# Reshaping a nanobody against a BolA/IbaG family protein

A tyrosine projects from a helix in the middle of the site on this target, a BolA/IbaG family iron-sulfur metabolism protein. Charged residues and leucines surround it, and a loop leads into a neighbouring strand. The binder was a nanobody of 125 residues. All structures and binding changes described here were computed, and none was observed experimentally.

Target sequence: MTPVEITALIRRALPDAHVEAFDRTGTHDHYNLKIISKGFAGLAPLDRHRLVYKALGEALDDGRLHAVELITQTPDVM

Starting nanobody: DVQLVESGGGSVQAGGSLRLSCAASGKSISRLGMGWFRQAPGKEREGVAAGWSRIIKPYYADSVKGRFTVSLDNAENTVYLQMNSLKPEDTALYYCAADSTRNYGFLDPSAYDYWGQGTQVTVSS

Folding the sequences together gives this model.
Amino acid sequence: MTPVEITALIRRALPDAHVEAFDRTGTHDHYNLKIISKGFAGLAPLDRHRLVYKALGEALDDGRLHAVELITQTPDVM
Amino acid sequence: DVQLVESGGGSVQAGGSLRLSCAASGKSISRLGMGWFRQAPGKEREGVAAGWSRIIKPYYADSVKGRFTVSLDNAENTVYLQMNSLKPEDTALYYCAADSTRNYGFLDPSAYDYWGQGTQVTVSS
């Protein structure tokens, strides 16, 4: 699963999301994801992760993504 | 139709260790969110530890971080809770739970649709 496809899934839930995807293994299924979105504002850290995992859920279930690690941020960080 | 059976509970002195097991059937744990919850008498059920096999870092309640470890064994379709440095405050009925609907609630018991019978853990001072 490519970074473009990952970004497309995340943007279904977070239309403004900026996604930086780092393929840890070169196998396109183990990623570190940094996600920046206004949709995280007002959410506790675990609820931010919940939102992203729900957006990726199909790819996690069918094995297109084998493992992911998340960093979630709001874009209004000064 | 998921069934969950906990085992490994018992009595131990403070500072001791126990390992709880949760054998799942009906569905692979690779397709489930798995969680451990506990309830002491007169208290609300609380989340202890939770993991999803495709999510690298499990989530823990602050009260158990560094002492408890959740692990998943897909080959045995079993989830474990290793409990170290046990305290009297850890005394509770411990439940295994499964999320089959991708709620990703982790430590939120309302996100889980299947529950085991519970196994008692008693920690004496």
């Amino acid at each position: 699963m490519t970074p473009v496809e990952i970004t497309a899934l995340i943007r279904r839930a977070l239309p403004d999301a900026h996604v930086e995807a780092f393929d840890r293994t070169g196998t396109h299924d183990h990623y570190n994801l940094k996600i920046i979105s206004k949709g995280f504002a007002g959410l506790a850290p675990l609820d931010r992760h919940r939102l992203v995992y729900k957006a990726l859920g199909e790819a996690l279930d069918d094995g297109r993504l084998h493992a992911v690690e998340l960093i979630t941020q709001t874009p209004d960080v000064m | 139709d998921v069934q969950l059976v906990e085992s490994g509970g018992g009595s131990v002195q403070a500072g001791g260790s126990l390992r709880l097991s949760c054998a799942a059937s009906g569905k692979s744990i690779s397709r489930l969110g798995m969680g451990w919850f506990r309830q002491a008498p007169g208290k609300e059920r609380e989340g202890v530890a939770a993991g999803w096999s495709r999510i690298i870092k499990p989530y823990y309640a602050d009260s158990v971080k560094g002492r408890f470890t959740v692990s998943l064994d897909n080959a045995e379709n079993t989830v474990y809770l290793q409990m170290n440095s046990l305290k009297p405050e850890d005394t509770a009925l411990y439940y295994c739970a499964a999320d089959s609907t991708r709620n990703y609630g982790f430590l939120d018991p309302s996100a889980y649709d299947y529950w085991g019978q519970g196994t008692q853990v008693t920690v004496s001072s």

Residues are numbered sequentially along each chain, without an antibody numbering scheme. Initially, the binder's CDR2 loop reached from the target's helix, around Tyr53, to its strand at Glu69. CDR3 lay along the helical surface from Leu46 to Asp61. Each mutant was made from the running best and compared with it.

## Mutant 1

Once tyrosine 104 to leucine, phenylalanine 106 to leucine and aspartate 108 to glycine were introduced in CDR3, the predicted interaction weakened greatly. Tyr104 had rested against the target's Arg50, Tyr53, Lys54 and Gly57, and Phe106 against Leu46 and Tyr53, while Asp108 had grazed Arg50. The mutant had no reliable pose. Leucines may cover this helix less well than flat rings, but no single replacement could be blamed.

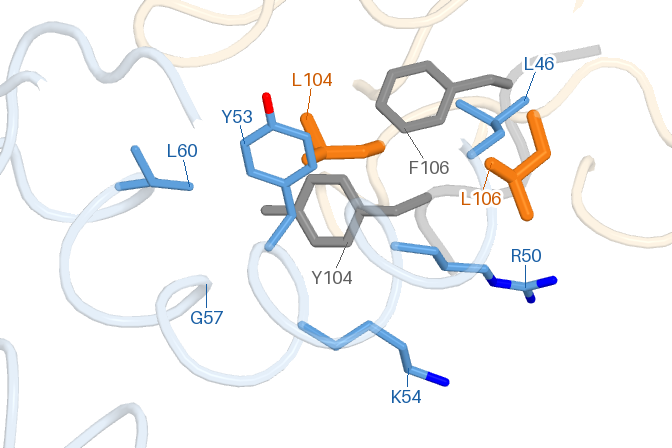
Leucines at binder positions 104 and 106, overlaid on the earlier pose near target Arg50 and Tyr53, with old side chains gray, new ones orange and target residues blue. Dashes in these pictures mark polar contacts in a single prediction; the discussion ignores those that don't recur across predictions.

## Mutant 2

The binder with isoleucine 56 to proline, lysine 57 to tyrosine and threonine 101 to arginine roughly matched the running best in predicted binding. Pro56 kept contact with the target's Val68 and Glu69 but lost Ala67. Tyr57 gave up the lysine's salt bridge to Glu69, instead packing against His49 and Glu69 and hydrogen-bonding to the Leu70 backbone. Neither residue at 101 touched the target consistently, and the binder's Tyr59 lost its hydrogen bond to Tyr53. Gains and losses may have cancelled, and the starting design was retained.

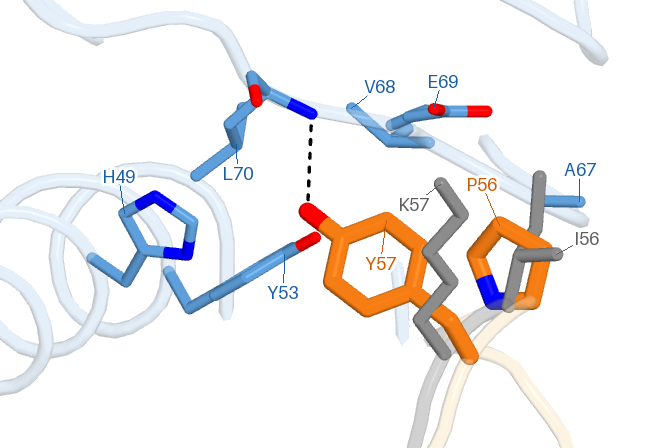
Proline 56 and tyrosine 57 of the binder beside target His49, Val68, Glu69 and Leu70.

## Mutant 3

Tyrosine 59 to asparagine gave a much worse predicted binder. This CDR2 tyrosine had packed against the target's Leu46 and Tyr53 and hydrogen-bonded to His49 and Tyr53. No dependable pose emerged. Asparagine can form hydrogen bonds, but probably lacked the necessary reach and nonpolar surface.

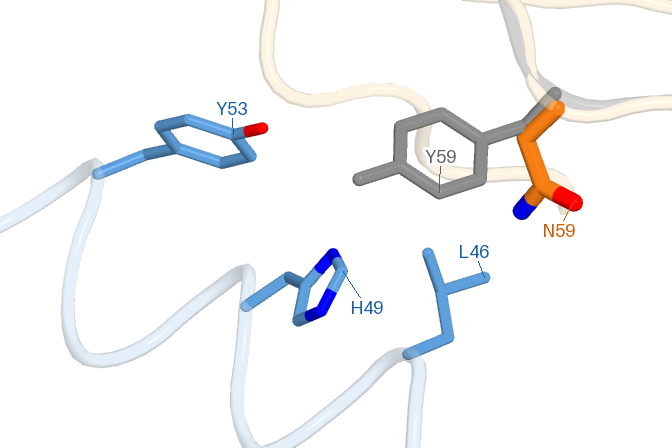
Asparagine 59 of the binder, overlaid on the earlier pose near target Leu46, His49 and Tyr53.

## Mutant 4

With tyrosine 104 to phenylalanine on the binder, predicted binding stayed about level. The ring still lay against the target's Tyr53 and Lys54, and exchanged Arg50 and Gly57 for Leu60. The hydroxyl therefore seemed dispensable, but the replacement was not kept.

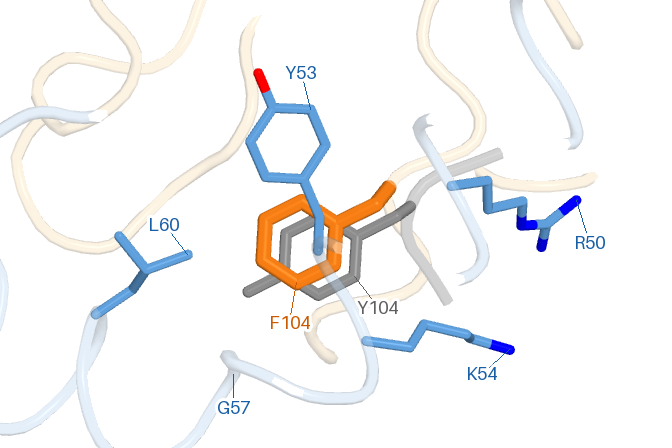
Phenylalanine 104 of the binder among target Tyr53, Lys54 and Leu60.

## Mutant 5

Engagement of the target by the mutant combining arginine 31 to tyrosine, isoleucine 55 to phenylalanine and lysine 57 to glutamate was predicted to wane. Arg31, in CDR1, had only brushed the target's Asp61, Ile55 had packed against Tyr53, and Lys57 had paired with Glu69. The new pose was uncertain. Placing one carboxylate near another could have caused repulsion, although the glutamate was not tested alone.

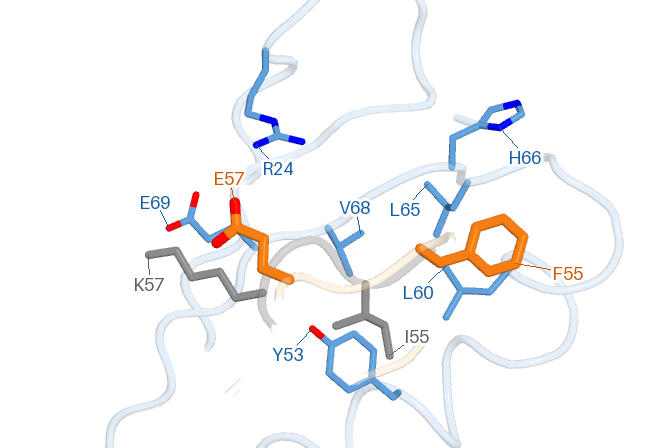
Phenylalanine 55 and glutamate 57 of the binder near target Tyr53, Val68 and Glu69.

## Mutant 6

The predicted affinity of the mutant with isoleucine 56 to proline, lysine 57 to tyrosine and proline 58 to threonine came out far ahead. Pro56 preserved the isoleucine's contacts with the target's Ala67, Val68 and Glu69. Tyr57 traded the salt bridge for packing against His49, Tyr53 and Glu69 and a hydrogen bond to the Leu70 backbone, linking helix and strand. Position 58 made no lasting contact before or after.

Elsewhere, the binder's Arg31 gained a salt bridge to Asp61, and its Arg54 gained a backbone hydrogen bond with Ala67 while leaving Leu60. Phe106 gained His49 and lost Tyr53, and Tyr59 lost its hydrogen bond to Tyr53.

Mutant 2 had shared Pro56 and Tyr57 without a net benefit. Removing Pro58 may have let the loop settle, but the two mutants also differed at 101, so the credit could not be assigned. All three replacements were carried forward into a new running best.

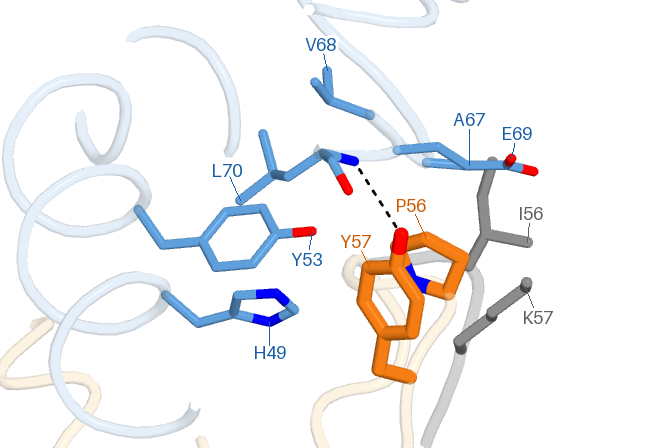
Proline 56 and tyrosine 57 of the binder with target His49, Tyr53 and Ala67 to Leu70.

## Mutant 7

Once leucine 107 to isoleucine was introduced, the modelled interaction weakened sharply. Leu107, in CDR3, had packed against the target's Leu46, whereas the mutant could not be placed reliably. The two side chains are isomers, so shape probably mattered: isoleucine branches closer to the backbone.

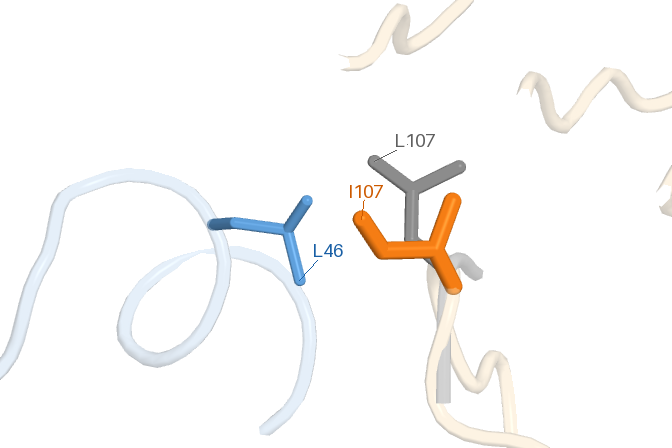
Isoleucine 107 of the binder, overlaid on the earlier pose beside target Leu46.

## Mutant 8

The binder with arginine 31 to alanine, isoleucine 55 to asparagine and phenylalanine 106 to tyrosine was predicted to fall far short of the running best, and its pose was unresolved. Alanine could not reproduce the arginine's salt bridge and hydrogen bond with the target's Asp61. Asparagine put a polar group where Ile55 had met Tyr53, and tyrosine added a hydroxyl to a ring packed against Leu46, His49 and Arg50. Any of these might have contributed.

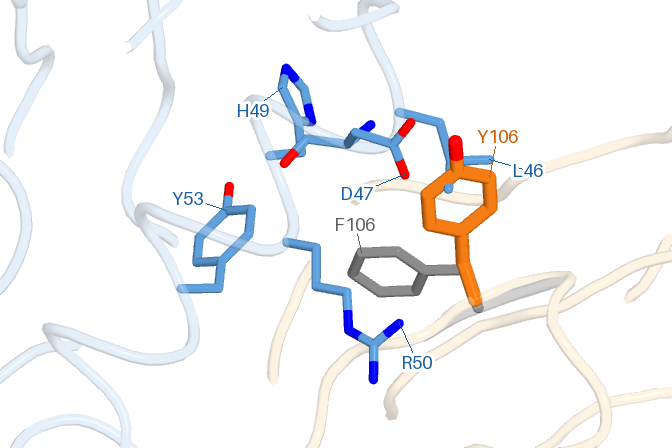
Tyrosine 106 of the binder, overlaid on the earlier pose near target Leu46, His49 and Arg50.

## Mutant 9

Tyrosine 59 to alanine made a far poorer predicted binder, with no trustworthy pose. The tyrosine had covered the target's Leu46 and His49 and hydrogen-bonded to the latter. Together with the asparagine result, this suggested that the position needed a long aromatic side chain.

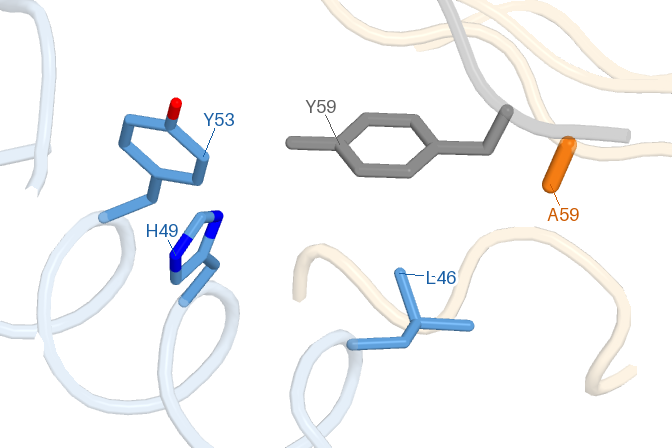
Alanine 59 of the binder facing target Leu46, His49 and Tyr53.

## Mutant 10

With alanine 111 to tyrosine on the binder, computed binding dropped steeply. The CDR3 alanine had only skimmed the target's Arg50, and the mutant's placement was uncertain. A bulky ring may have crowded that arginine or disturbed the loop.

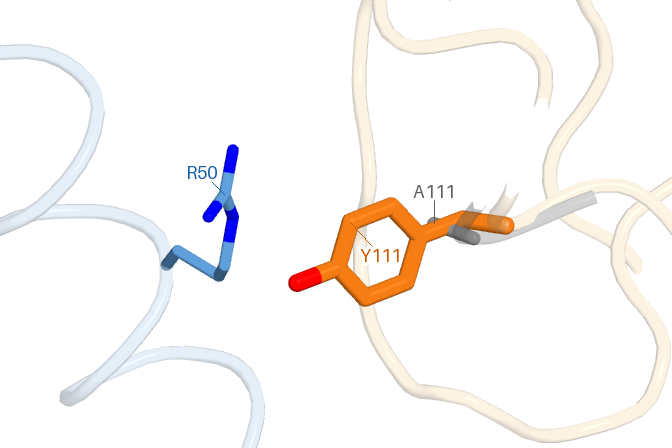
Tyrosine 111 of the binder near target Arg50.

## Mutant 11

Engagement of the target by the phenylalanine 106 to aspartate mutant was predicted to fall away markedly. The ring had packed against the target's Leu46, His49 and Arg50, and no convincing pose remained without it. Despite the nearby arginine, a small charged group was probably a poor substitute for broad nonpolar contact.

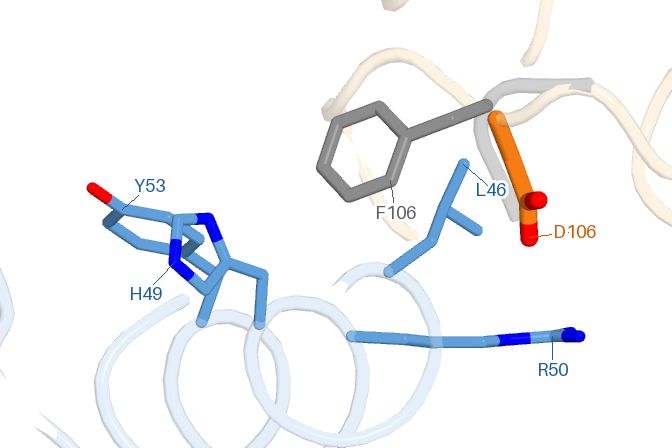
Aspartate 106 of the binder, overlaid on the earlier pose near target Leu46, His49 and Arg50.

## Mutant 12

The expected affinity of the glycine 105 to leucine mutant came out far behind. The glycine had made only glancing contact with the target's Leu46 and Arg50, and the mutant lacked a reliable pose. There may have been no room for a side chain, or CDR3 may have needed a backbone bend that glycine adopts easily.

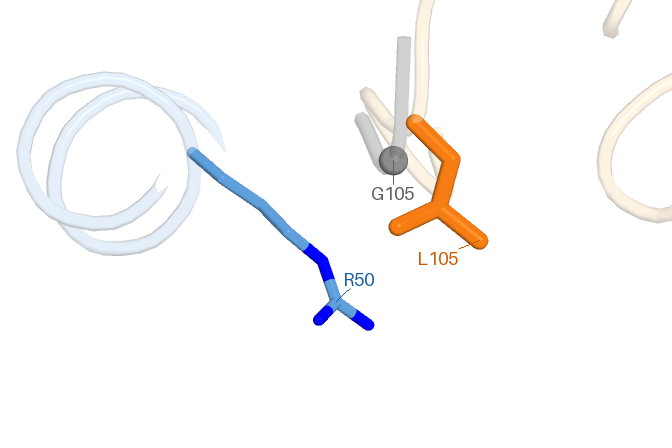
Leucine 105 of the binder near target Arg50.

## Mutant 13

Once tyrosine 57 to phenylalanine, tyrosine 104 to histidine and aspartate 108 to glutamate were introduced, the predicted interaction weakened severely. Phenylalanine lacked the hydroxyl available to bond with the target's Leu70 backbone. Histidine offered a smaller, more polar ring to the helix around Tyr53, and glutamate lengthened the side chain that had formed a salt bridge with Arg50. The pose was uncertain, and these effects could not be separated.

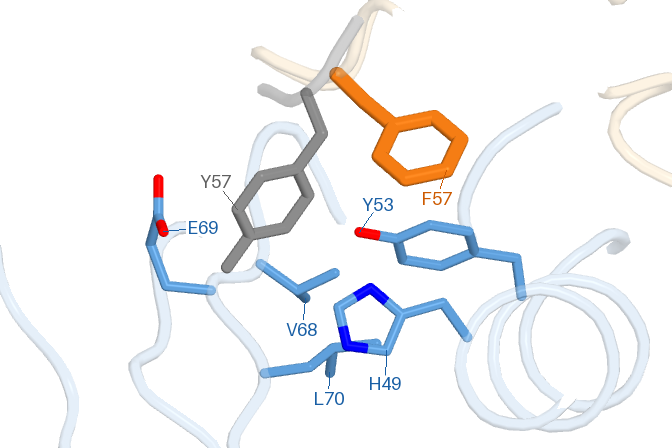
Phenylalanine 57 of the binder near target His49, Tyr53, Glu69 and Leu70.

## Mutant 14

The binder with tryptophan 52 to serine was predicted to outbind the running best. Neither side chain held a contact with the target, so contacts did not explain the gain. Removing the bulky ring may have helped CDR2 adopt its bound shape. Ser52 was carried forward.

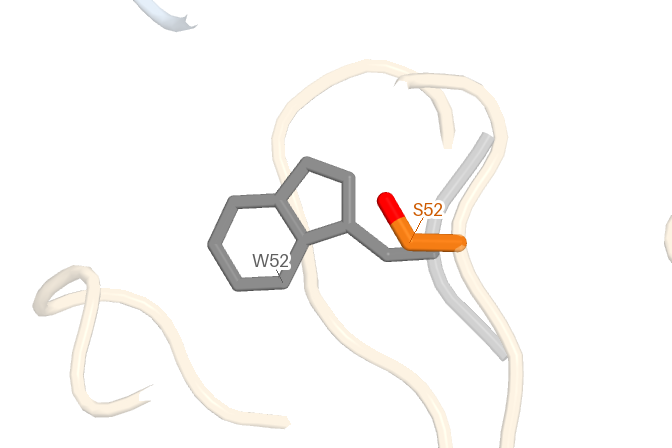
Tryptophan 52 to serine in the binder, with no target residue close enough to draw.

## Mutant 15

Asparagine 103 to glutamine brought essentially no change in predicted binding. The backbone hydrogen bond from this CDR3 position to the target's Arg50 persisted, as might be expected of a main-chain contact. The binder's Arg31 lost its hydrogen bond to the Asp61 backbone without evident cost. Asn103 was retained.

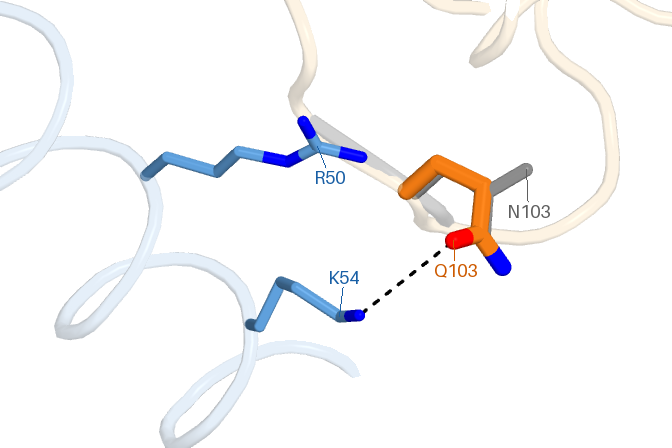
Glutamine 103 of the binder beside target Arg50 and Lys54.

## Mutant 16

With alanine 111 to serine on the binder, computed binding was about flat. Serine turned a marginal contact with the target's Arg50 into a hydrogen bond, perhaps merely displacing water. Its tolerance, unlike that of tyrosine, suggested a size limit. The replacement was not kept.

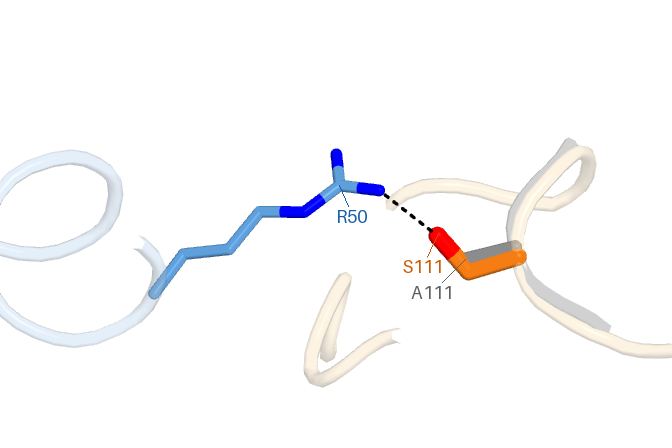
Serine 111 of the binder beside target Arg50.

## The final design

The best design overall was mutant 14, carrying Ser52, Pro56, Tyr57 and Thr58, all in CDR2. It had a confidently modelled interface and was predicted to bind far better than the starting nanobody.

Final nanobody: DVQLVESGGGSVQAGGSLRLSCAASGKSISRLGMGWFRQAPGKEREGVAAGSSRIPYTYYADSVKGRFTVSLDNAENTVYLQMNSLKPEDTALYYCAADSTRNYGFLDPSAYDYWGQGTQVTVSS

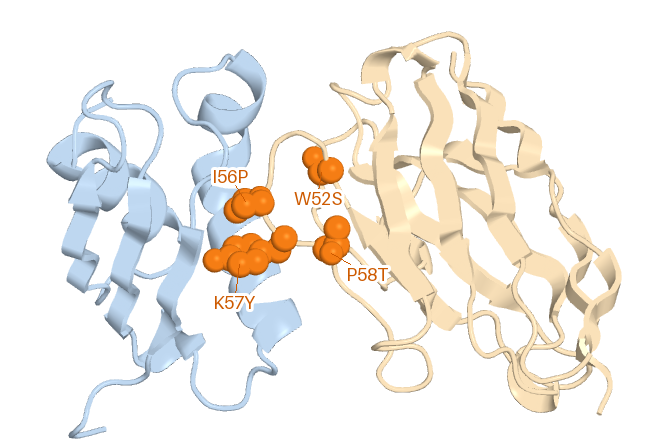
The final complex, with the target pale blue, the binder pale orange and side chains that differ from the start as orange spheres.

## What the target asked of a binder

The predictions favored aromatic and nonpolar cover for the target's helix. Around Leu46 and His49, this meant binder Tyr59, Phe106 and Leu107. Beside Tyr53, Ile55 supplied packing, and either tyrosine or phenylalanine served at 104. Toward the strand, they favored Pro56 and Tyr57 in combination with Thr58, supported by serine in place of tryptophan at 52.

Polar contacts bordered this core. The binder's Arg31, Arg54 and Arg102 met the target's Asp61, while Asp108 and the backbone at 103 held Arg50, although their separate contributions were not established.

The predictions argued against shortening Tyr59, placing an acid at 106, substituting isoleucine at 107, or adding large side chains at 105 and 111, where the small originals scarcely touched the target.